# Side-chain substitutions in an antibody Fv against an Smr domain-containing protein

The target is an Smr domain-containing protein from Alphaproteobacteria.

Target sequence: MDVSQVFDLNGKGAVEALALVEAALQEQRRDEEVKLWFKFDPPQPGGGETLFQPVGRRLRDAIKHGHAVRAMPAQGGGWIVRLAAKVR

Starting Fv, with each chain numbered sequentially: VH: QVQLQQSGAELARPGASVKLSCKASGYLFEVYSIQWLKQRPGQGLEWIGAIFPLLDRSKFTQKFKDKATLTADKSSTTAYMQLSSLASEDSAVYYCAREELKDRRIDYWGQGTTLTVSS VL: QAVVTQESALTTSPGETVTLTCRSSTGAVTTDNYPNWVQEKPDHLFTGLIGGTSNRVPGVPARFSGSLIGDKAALIITGAQTEDEAIYFCALYYNDLHVFGGGTKLTVL

Modelled complex:
Amino acid sequence: MDVSQVFDLNGKGAVEALALVEAALQEQRRDEEVKLWFKFDPPQPGGGETLFQPVGRRLRDAIKHGHAVRAMPAQGGGWIVRLAAKVR
Amino acid sequence: QVQLQQSGAELARPGASVKLSCKASGYLFEVYSIQWLKQRPGQGLEWIGAIFPLLDRSKFTQKFKDKATLTADKSSTTAYMQLSSLASEDSAVYYCAREELKDRRIDYWGQGTTLTVSS
Amino acid sequence: QAVVTQESALTTSPGETVTLTCRSSTGAVTTDNYPNWVQEKPDHLFTGLIGGTSNRVPGVPARFSGSLIGDKAALIITGAQTEDEAIYFCALYYNDLHVFGGGTKLTVL
Repeated sequence: MDVSQVFDLNGKGAVEALALVEAALQEQRRDEEVKLWFKFDPPQPGGGETLFQPVGRRLRDAIKHGHAVRAMPAQGGGWIVRLAAKVR
Repeated sequence: QVQLQQSGAELARPGASVKLSCKASGYLFEVYSIQWLKQRPGQGLEWIGAIFPLLDRSKFTQKFKDKATLTADKSSTTAYMQLSSLASEDSAVYYCAREELKDRRIDYWGQGTTLTVSS
Repeated sequence: QAVVTQESALTTSPGETVTLTCRSSTGAVTTDNYPNWVQEKPDHLFTGLIGGTSNRVPGVPARFSGSLIGDKAALIITGAQTEDEAIYFCALYYNDLHVFGGGTKLTVL
């Protein structure tokens, strides 16, 4: 599955990871469809901080506002999001 | 601890160029934008444009798109604005300010750089 | 080009609640305009107060709050203090660009 860019979020706390997600979403050129992978390891039992829900929540918000078309869990961990070619 | 330290006052002649700097510290530079603003004496604020360092994107008002160039150096966490073809109306105090992207919140401001353009 | 309009001046007294407003020429202000409020004090001292309609910058006193009231953005100062005498700018976001209003001079007597 081909993606335009990969952003590795491993090693980041939730605040920094969400700031990177925000910047990556907002700085894209929007003249064509863009597919992004926000990569981080799958959650583990008793593991540390999880990014799955907070990142997923931001991506669902992007879909609600027409910025993104679809977001889905990535097989390699994290999320894959497909952005609309234009915002609004 | 977020700080934006701007370069010192500049004196320039008409037709010249000047490069203003804004050194950022205390935060992850690449995931916040740097906004640039102009204030002439007795005037309000005029928004010039912004630099977005993560993917190296710049935005400008129509008025400034041929006047200003914005760059950012991630390794030195410094943003720059170059103003070209200087004229007397470019005399002003210029500010850099940080924008948090989720809320578009313009939160921390530099101290300003005074530019005087005189013949 | 959108025009952002603010009261040119307001006068209040210490302890009073004062509301500053911010109008868009394009229609009602919404959260998608990400209203910002910035304070200017003497000697060009600029401080961000609020962005995203209501989200206070860390360290800004709780007496400053932001909201949408009717078709405008509003900055509300609950229990104004003499040090709040300043010029307050509103900025609204349109298509990747911020547009600043002319500023409101607040006098606290």

Every structure and binding outcome described here comes from computation, not from measurement.

1. The first trial substitutes S to Y at position H:33, in CDR-H1, and predicted affinity increases. (H: and L: mark the antibody's heavy and light chains; residues without a prefix belong to the target.) The serine has no steady contact, whereas the tyrosine packs against the helical residue E27 and hydrogen-bonds to it. Its length and hydroxyl group probably supply a reach that serine lacks. Nearby, H:F52 and H:L101 gain packing on the same helix, while H:V31 loses A19 and H:L55 loses Q28 and a backbone hydrogen bond to E27. This variant becomes the template, the best design so far, on which the next trial is built and judged.

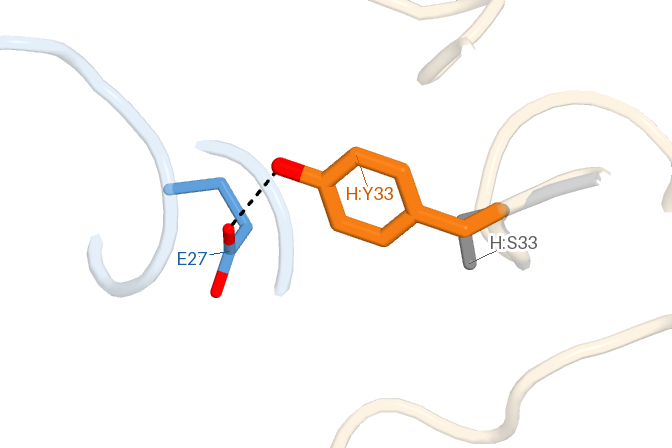
S to Y at H:33 beside target E27, with the old binder laid onto the new pose, the old side chain gray, the new one orange and the target blue. Only one of the repeated predictions is pictured each time, with dashes for its possible hydrogen bonds; a bond that most other predictions lack is treated as absent in the text.

2. Two CDR-H2 substitutions, L to F at position H:54 and L to P at position H:55, together make computed binding go down sharply. H:L54 lies between F7, on a target strand, and the helical L20, A23 and A24; phenylalanine keeps only F7. Proline also keeps F7 and adds Q5 and Q28, but loses E27, as does H:F52. The loop appears to lose its hold on the helix, though neither substitution can be blamed alone.

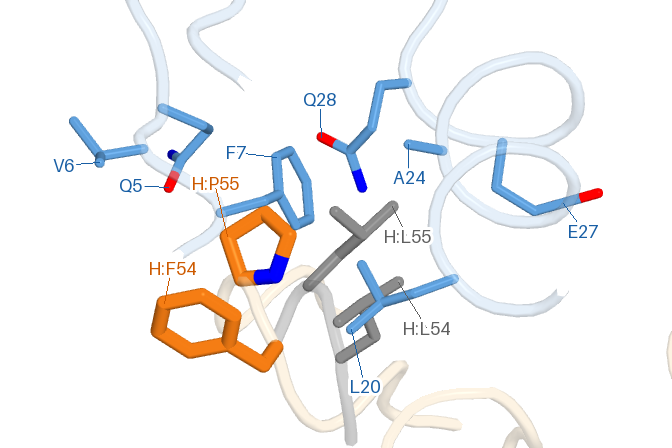
L to F at H:54 and L to P at H:55, with target residues including F7, L20, A24 and E27.

3. V to Y at position H:31, in CDR-H1, is computed to be strongly unfavorable. The valine rests on L20 and A23, a nonpolar patch of the helix. With tyrosine no reliable pose emerges, so there are no new contacts to examine. The ring may be too large for a site so close to the helix.

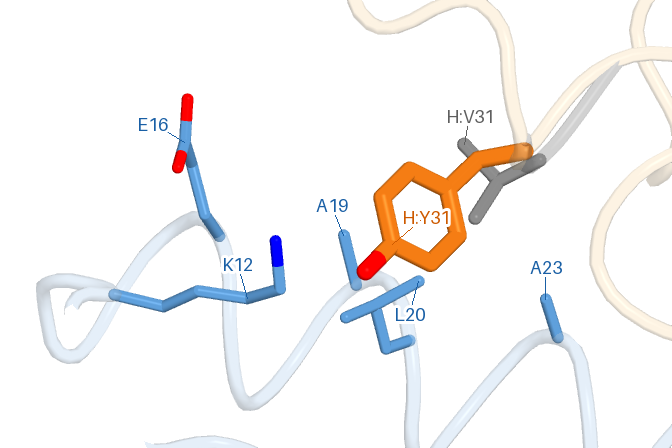
V to Y at H:31, laid onto the earlier design's pose, with target K12, E16, A19, L20 and A23.

4. With F to H at position H:52, in CDR-H2, the design ranks far lower. Phenylalanine packs against A23 and E27, while the histidine variant cannot be placed on the target with confidence. A polar ring may be a poor replacement for a hydrocarbon surface here, even beside a glutamate.

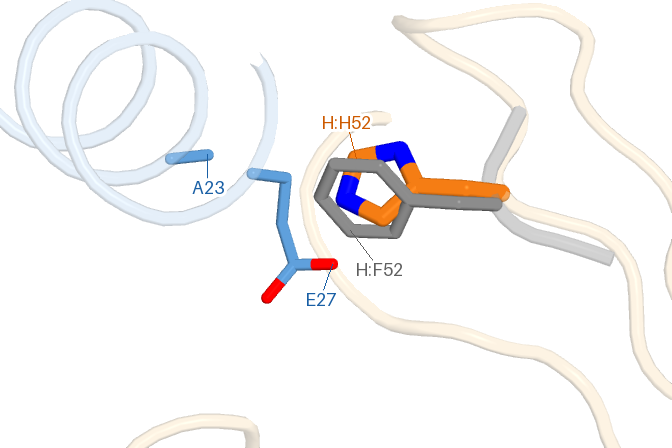
F to H at H:52, with target A23 and E27.

5. For F to L at position H:52, the predicted effect is positive. Leucine keeps the packing on E27 but gives up A23, and H:L101 stops packing on Q26. These losses do not explain the gain; possibly a smaller, still nonpolar side chain fits more comfortably. H:L52 joins H:Y33 in the template.

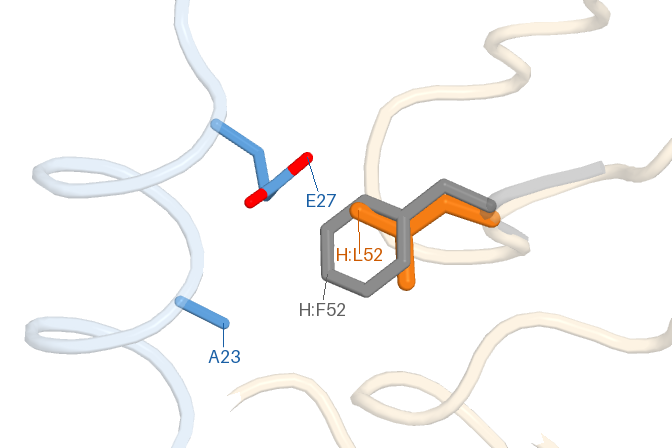
F to L at H:52, with target A23 and E27.

6. H to F at position L:98, in CDR-L3, leaves predicted affinity essentially unchanged. Neither side chain makes steady contact with the target, which is consistent with a neutral result. The template keeps its histidine.

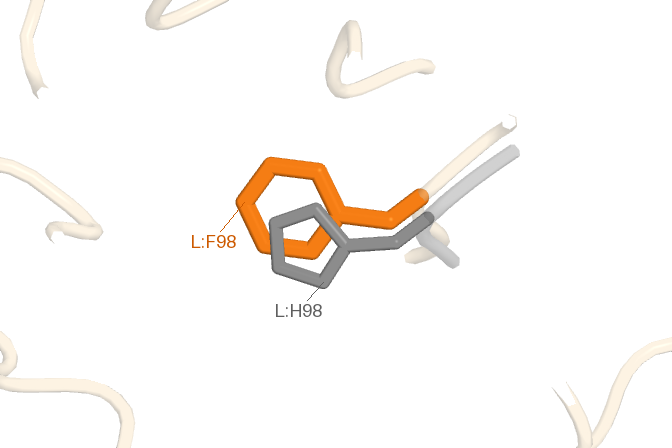
H to F at L:98, with no target residue close enough to be drawn.

7. Predicted affinity decreases greatly with L to W at position H:54. Tryptophan retains F7, A23 and A24, but loses leucine's packing on L20 and its backbone hydrogen bond to Q5. The pose shifts: H:V31 gains A19, while H:L55 leaves F7 and H:R57 loses its hydrogen bond to the E27 backbone. The space between strand and helix seems unable to take an indole without displacing the loop.

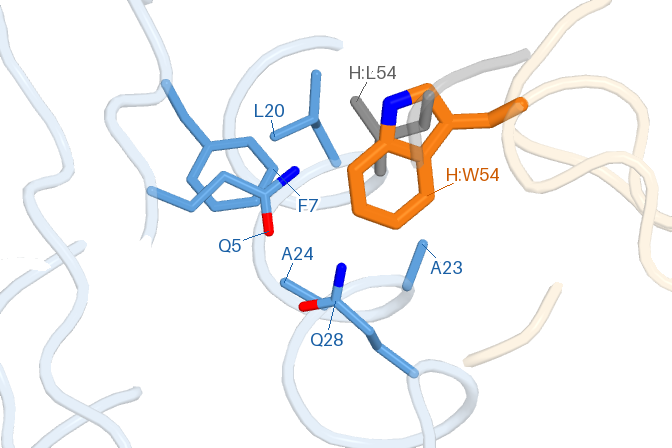
L to W at H:54, with target Q5, F7, L20, A23, A24 and Q28.

8. Computed binding goes up when R to K at position H:57 is combined with S to Q at position H:58, both in CDR-H2. Lysine preserves arginine's salt bridge to E27 and its hydrogen bond to that residue's backbone. It also packs against R29, in the loop after the helix, without arginine's close approach of like charges. H:Q58 forms a backbone hydrogen bond to R29, where serine had no steady contact. Reduced repulsion and the new bond may both help, but their shares cannot be separated. Both substitutions enter the template.

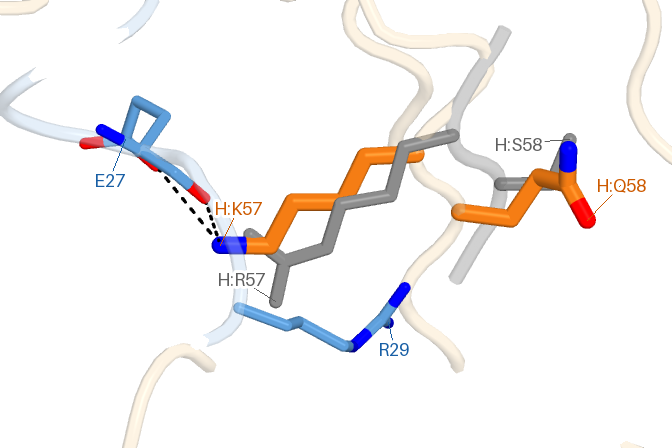
R to K at H:57 and S to Q at H:58, with target E27 and R29.

9. The predicted effect of Y to D at position H:33 is strongly negative. Tyrosine's hydrogen bond and packing give way to a carboxylate close to E27, and the like charges presumably repel. H:V31 loses A23, and H:L54 loses A23 and A24. New salt bridges, from H:K59 to E27 and from L:D96 to K86, evidently do not compensate.

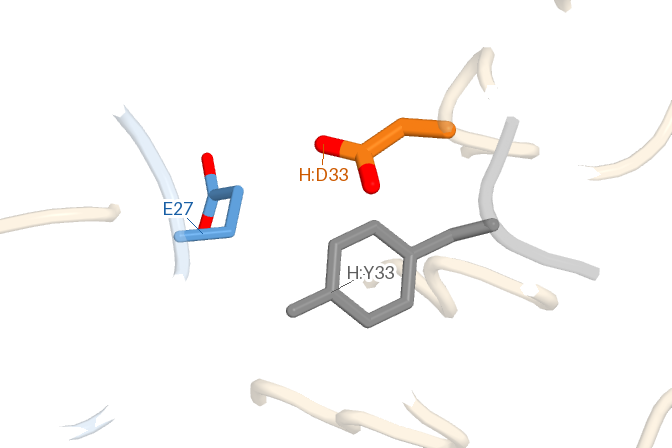
Y to D at H:33, with target E27.

10. A variant with L to F at position H:55 and K to R at position H:57 ranks far lower. Phenylalanine keeps leucine's contacts with F7, A24, E27 and Q28 and adds Q5. Arginine keeps the E27 salt bridge, but loses the hydrogen bond to the E27 backbone and again brings its charge close to R29. A salt bridge also forms between L:D96 and R29. Repulsion, the lost bond or the bulkier ring could each contribute, and the pairing leaves the cause open.

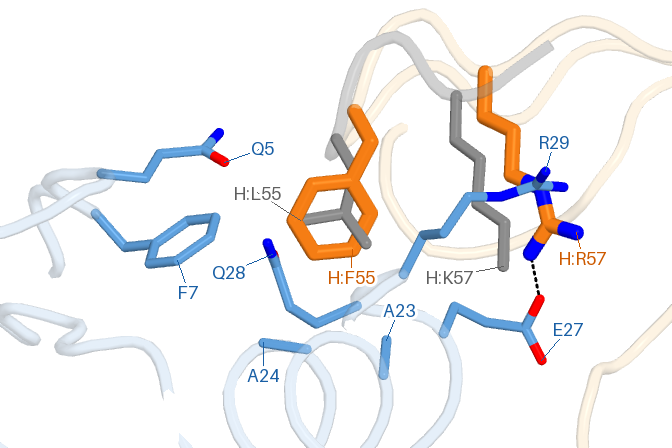
L to F at H:55 and K to R at H:57, with target residues including F7, E27, Q28 and R29.

11. Together, L to F at position H:52 and L to N at position H:101, in CDR-H3, are computed to be highly unfavorable. Phenylalanine regains A23, although it ranked below leucine in trial 5. Asparagine keeps the backbone hydrogen bond to Q26 but loses leucine's packing on A23 and E27. That lost nonpolar cover plausibly adds to the cost, but the asparagine is not tested alone.

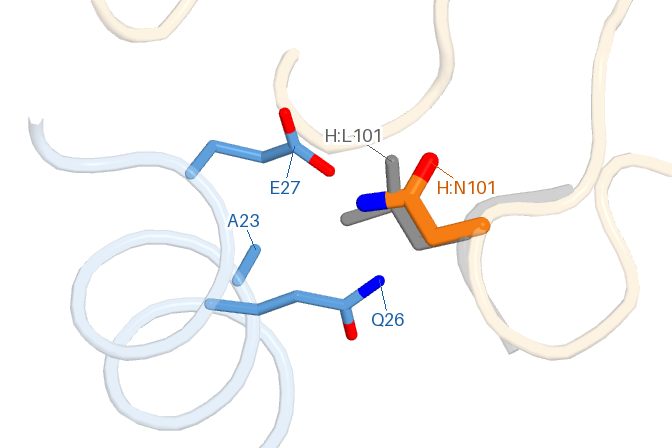
L to N at H:101, with target A23, Q26 and E27.

12. Y to R at position H:33 makes computed binding go down. Although its charge complements E27, arginine forms no steady contact, so tyrosine's hydrogen bond and packing go unreplaced. Taken with serine and aspartate, this suggests that the position rewards a ring that holds a hydrogen-bond donor in place, and that opposite charge is not enough.

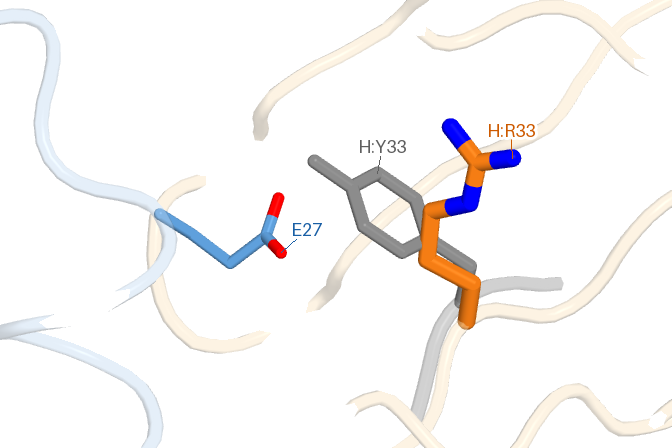
Y to R at H:33, with target E27.

13. L to G at position H:52 brings a large decrease in predicted affinity. Glycine has no side chain to take over leucine's packing on E27, and the variant yields no dependable pose. Added loop flexibility may also contribute.

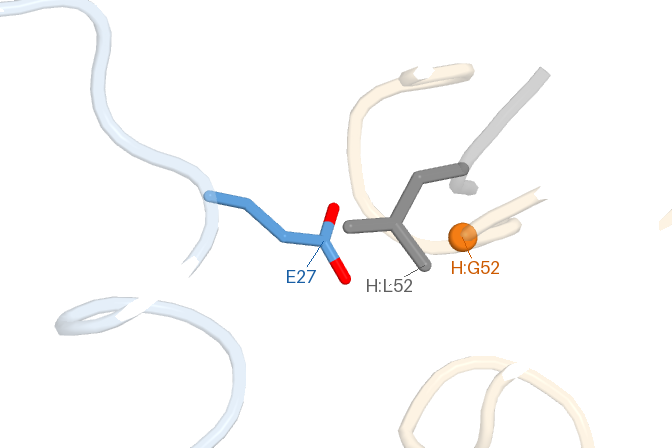
L to G at H:52, with target E27.

14. The predicted effect is negative for V to I at position H:31 combined with L to F at position H:54. Isoleucine keeps L20 and A23 and adds A19. Phenylalanine holds F7 and L20 but loses A23 and A24. Elsewhere, H:E30 gains a salt bridge to K12, and the charge of H:K57 comes close to R29. The loss of both alanines echoes trial 2 and suggests a poor aromatic fit at H:54, although neither substitution is isolated.

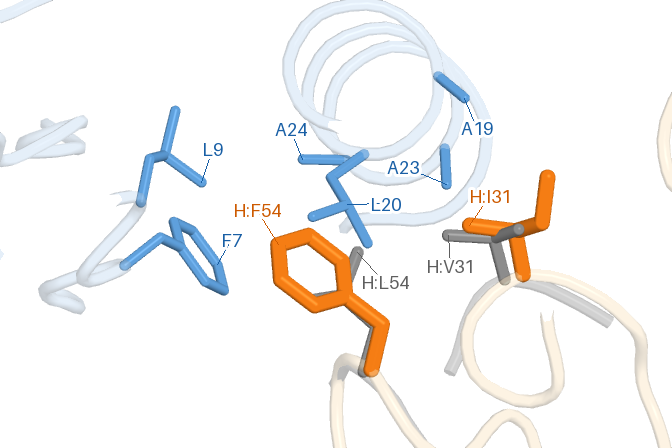
V to I at H:31 and L to F at H:54, with target residues including F7, A19, L20, A23 and A24.

15. With L to P at position H:52, the design ranks far lower. Leucine packs on E27, whereas the proline variant has no credible pose. Proline is nonpolar, but it is short and constrains the backbone, so this position probably needs reach and a suitable loop shape as well.

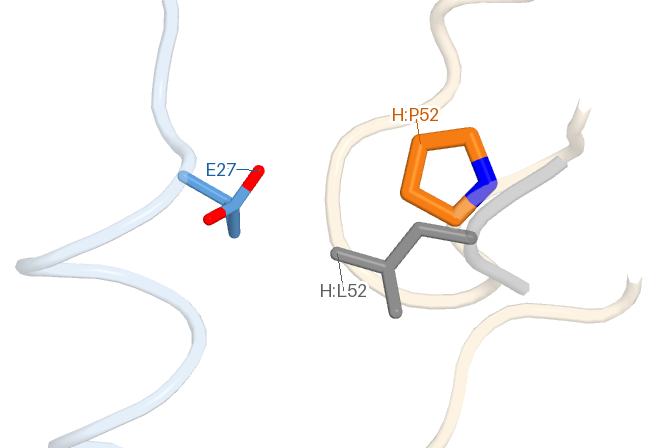
L to P at H:52, laid onto the earlier design's pose, with target E27.

The best design overall is the template from trial 8, carrying H:Y33, H:L52, H:K57 and H:Q58. It ranks far higher than the starting Fv, and its interface is predicted with confidence.

Final sequence: VH: QVQLQQSGAELARPGASVKLSCKASGYLFEVYYIQWLKQRPGQGLEWIGAILPLLDKQKFTQKFKDKATLTADKSSTTAYMQLSSLASEDSAVYYCAREELKDRRIDYWGQGTTLTVSS VL: QAVVTQESALTTSPGETVTLTCRSSTGAVTTDNYPNWVQEKPDHLFTGLIGGTSNRVPGVPARFSGSLIGDKAALIITGAQTEDEAIYFCALYYNDLHVFGGGTKLTVL

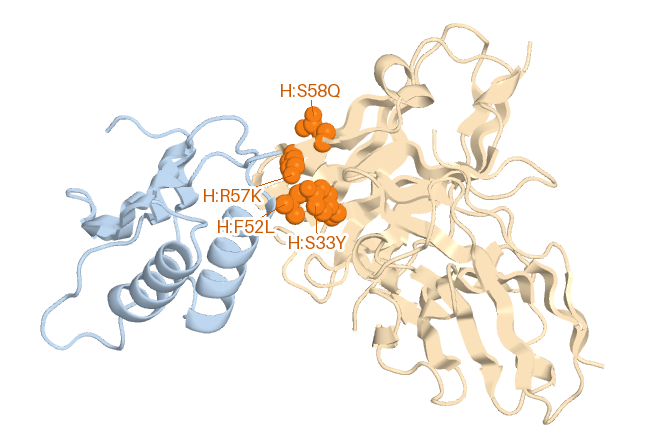
The whole final complex, with the target pale blue, the binder pale orange and side chains that differ from the start as orange spheres.

The predictions favor a binder whose heavy chain covers the target helix and surrounds E27. That glutamate takes a hydrogen bond from tyrosine at H:33, packing from leucine at H:52, and salt bridges from H:K57 and H:R104. Lysine at H:57, paired with glutamine at H:58, also suits the neighboring R29. The nonpolar surface of F7, L20, A23 and A24 is best served, among the variants tried, by aliphatic side chains of moderate size: valine at H:31 and leucines at H:54, H:55 and H:101.

The predictions disfavor either charge tried at H:33, especially the acid; histidine, glycine or proline at H:52; and large aromatic rings at H:31 or H:54. Phenylalanine at H:54, replacements at H:55 and H:101, and arginine at H:57 also warrant caution, though that evidence comes only from paired substitutions.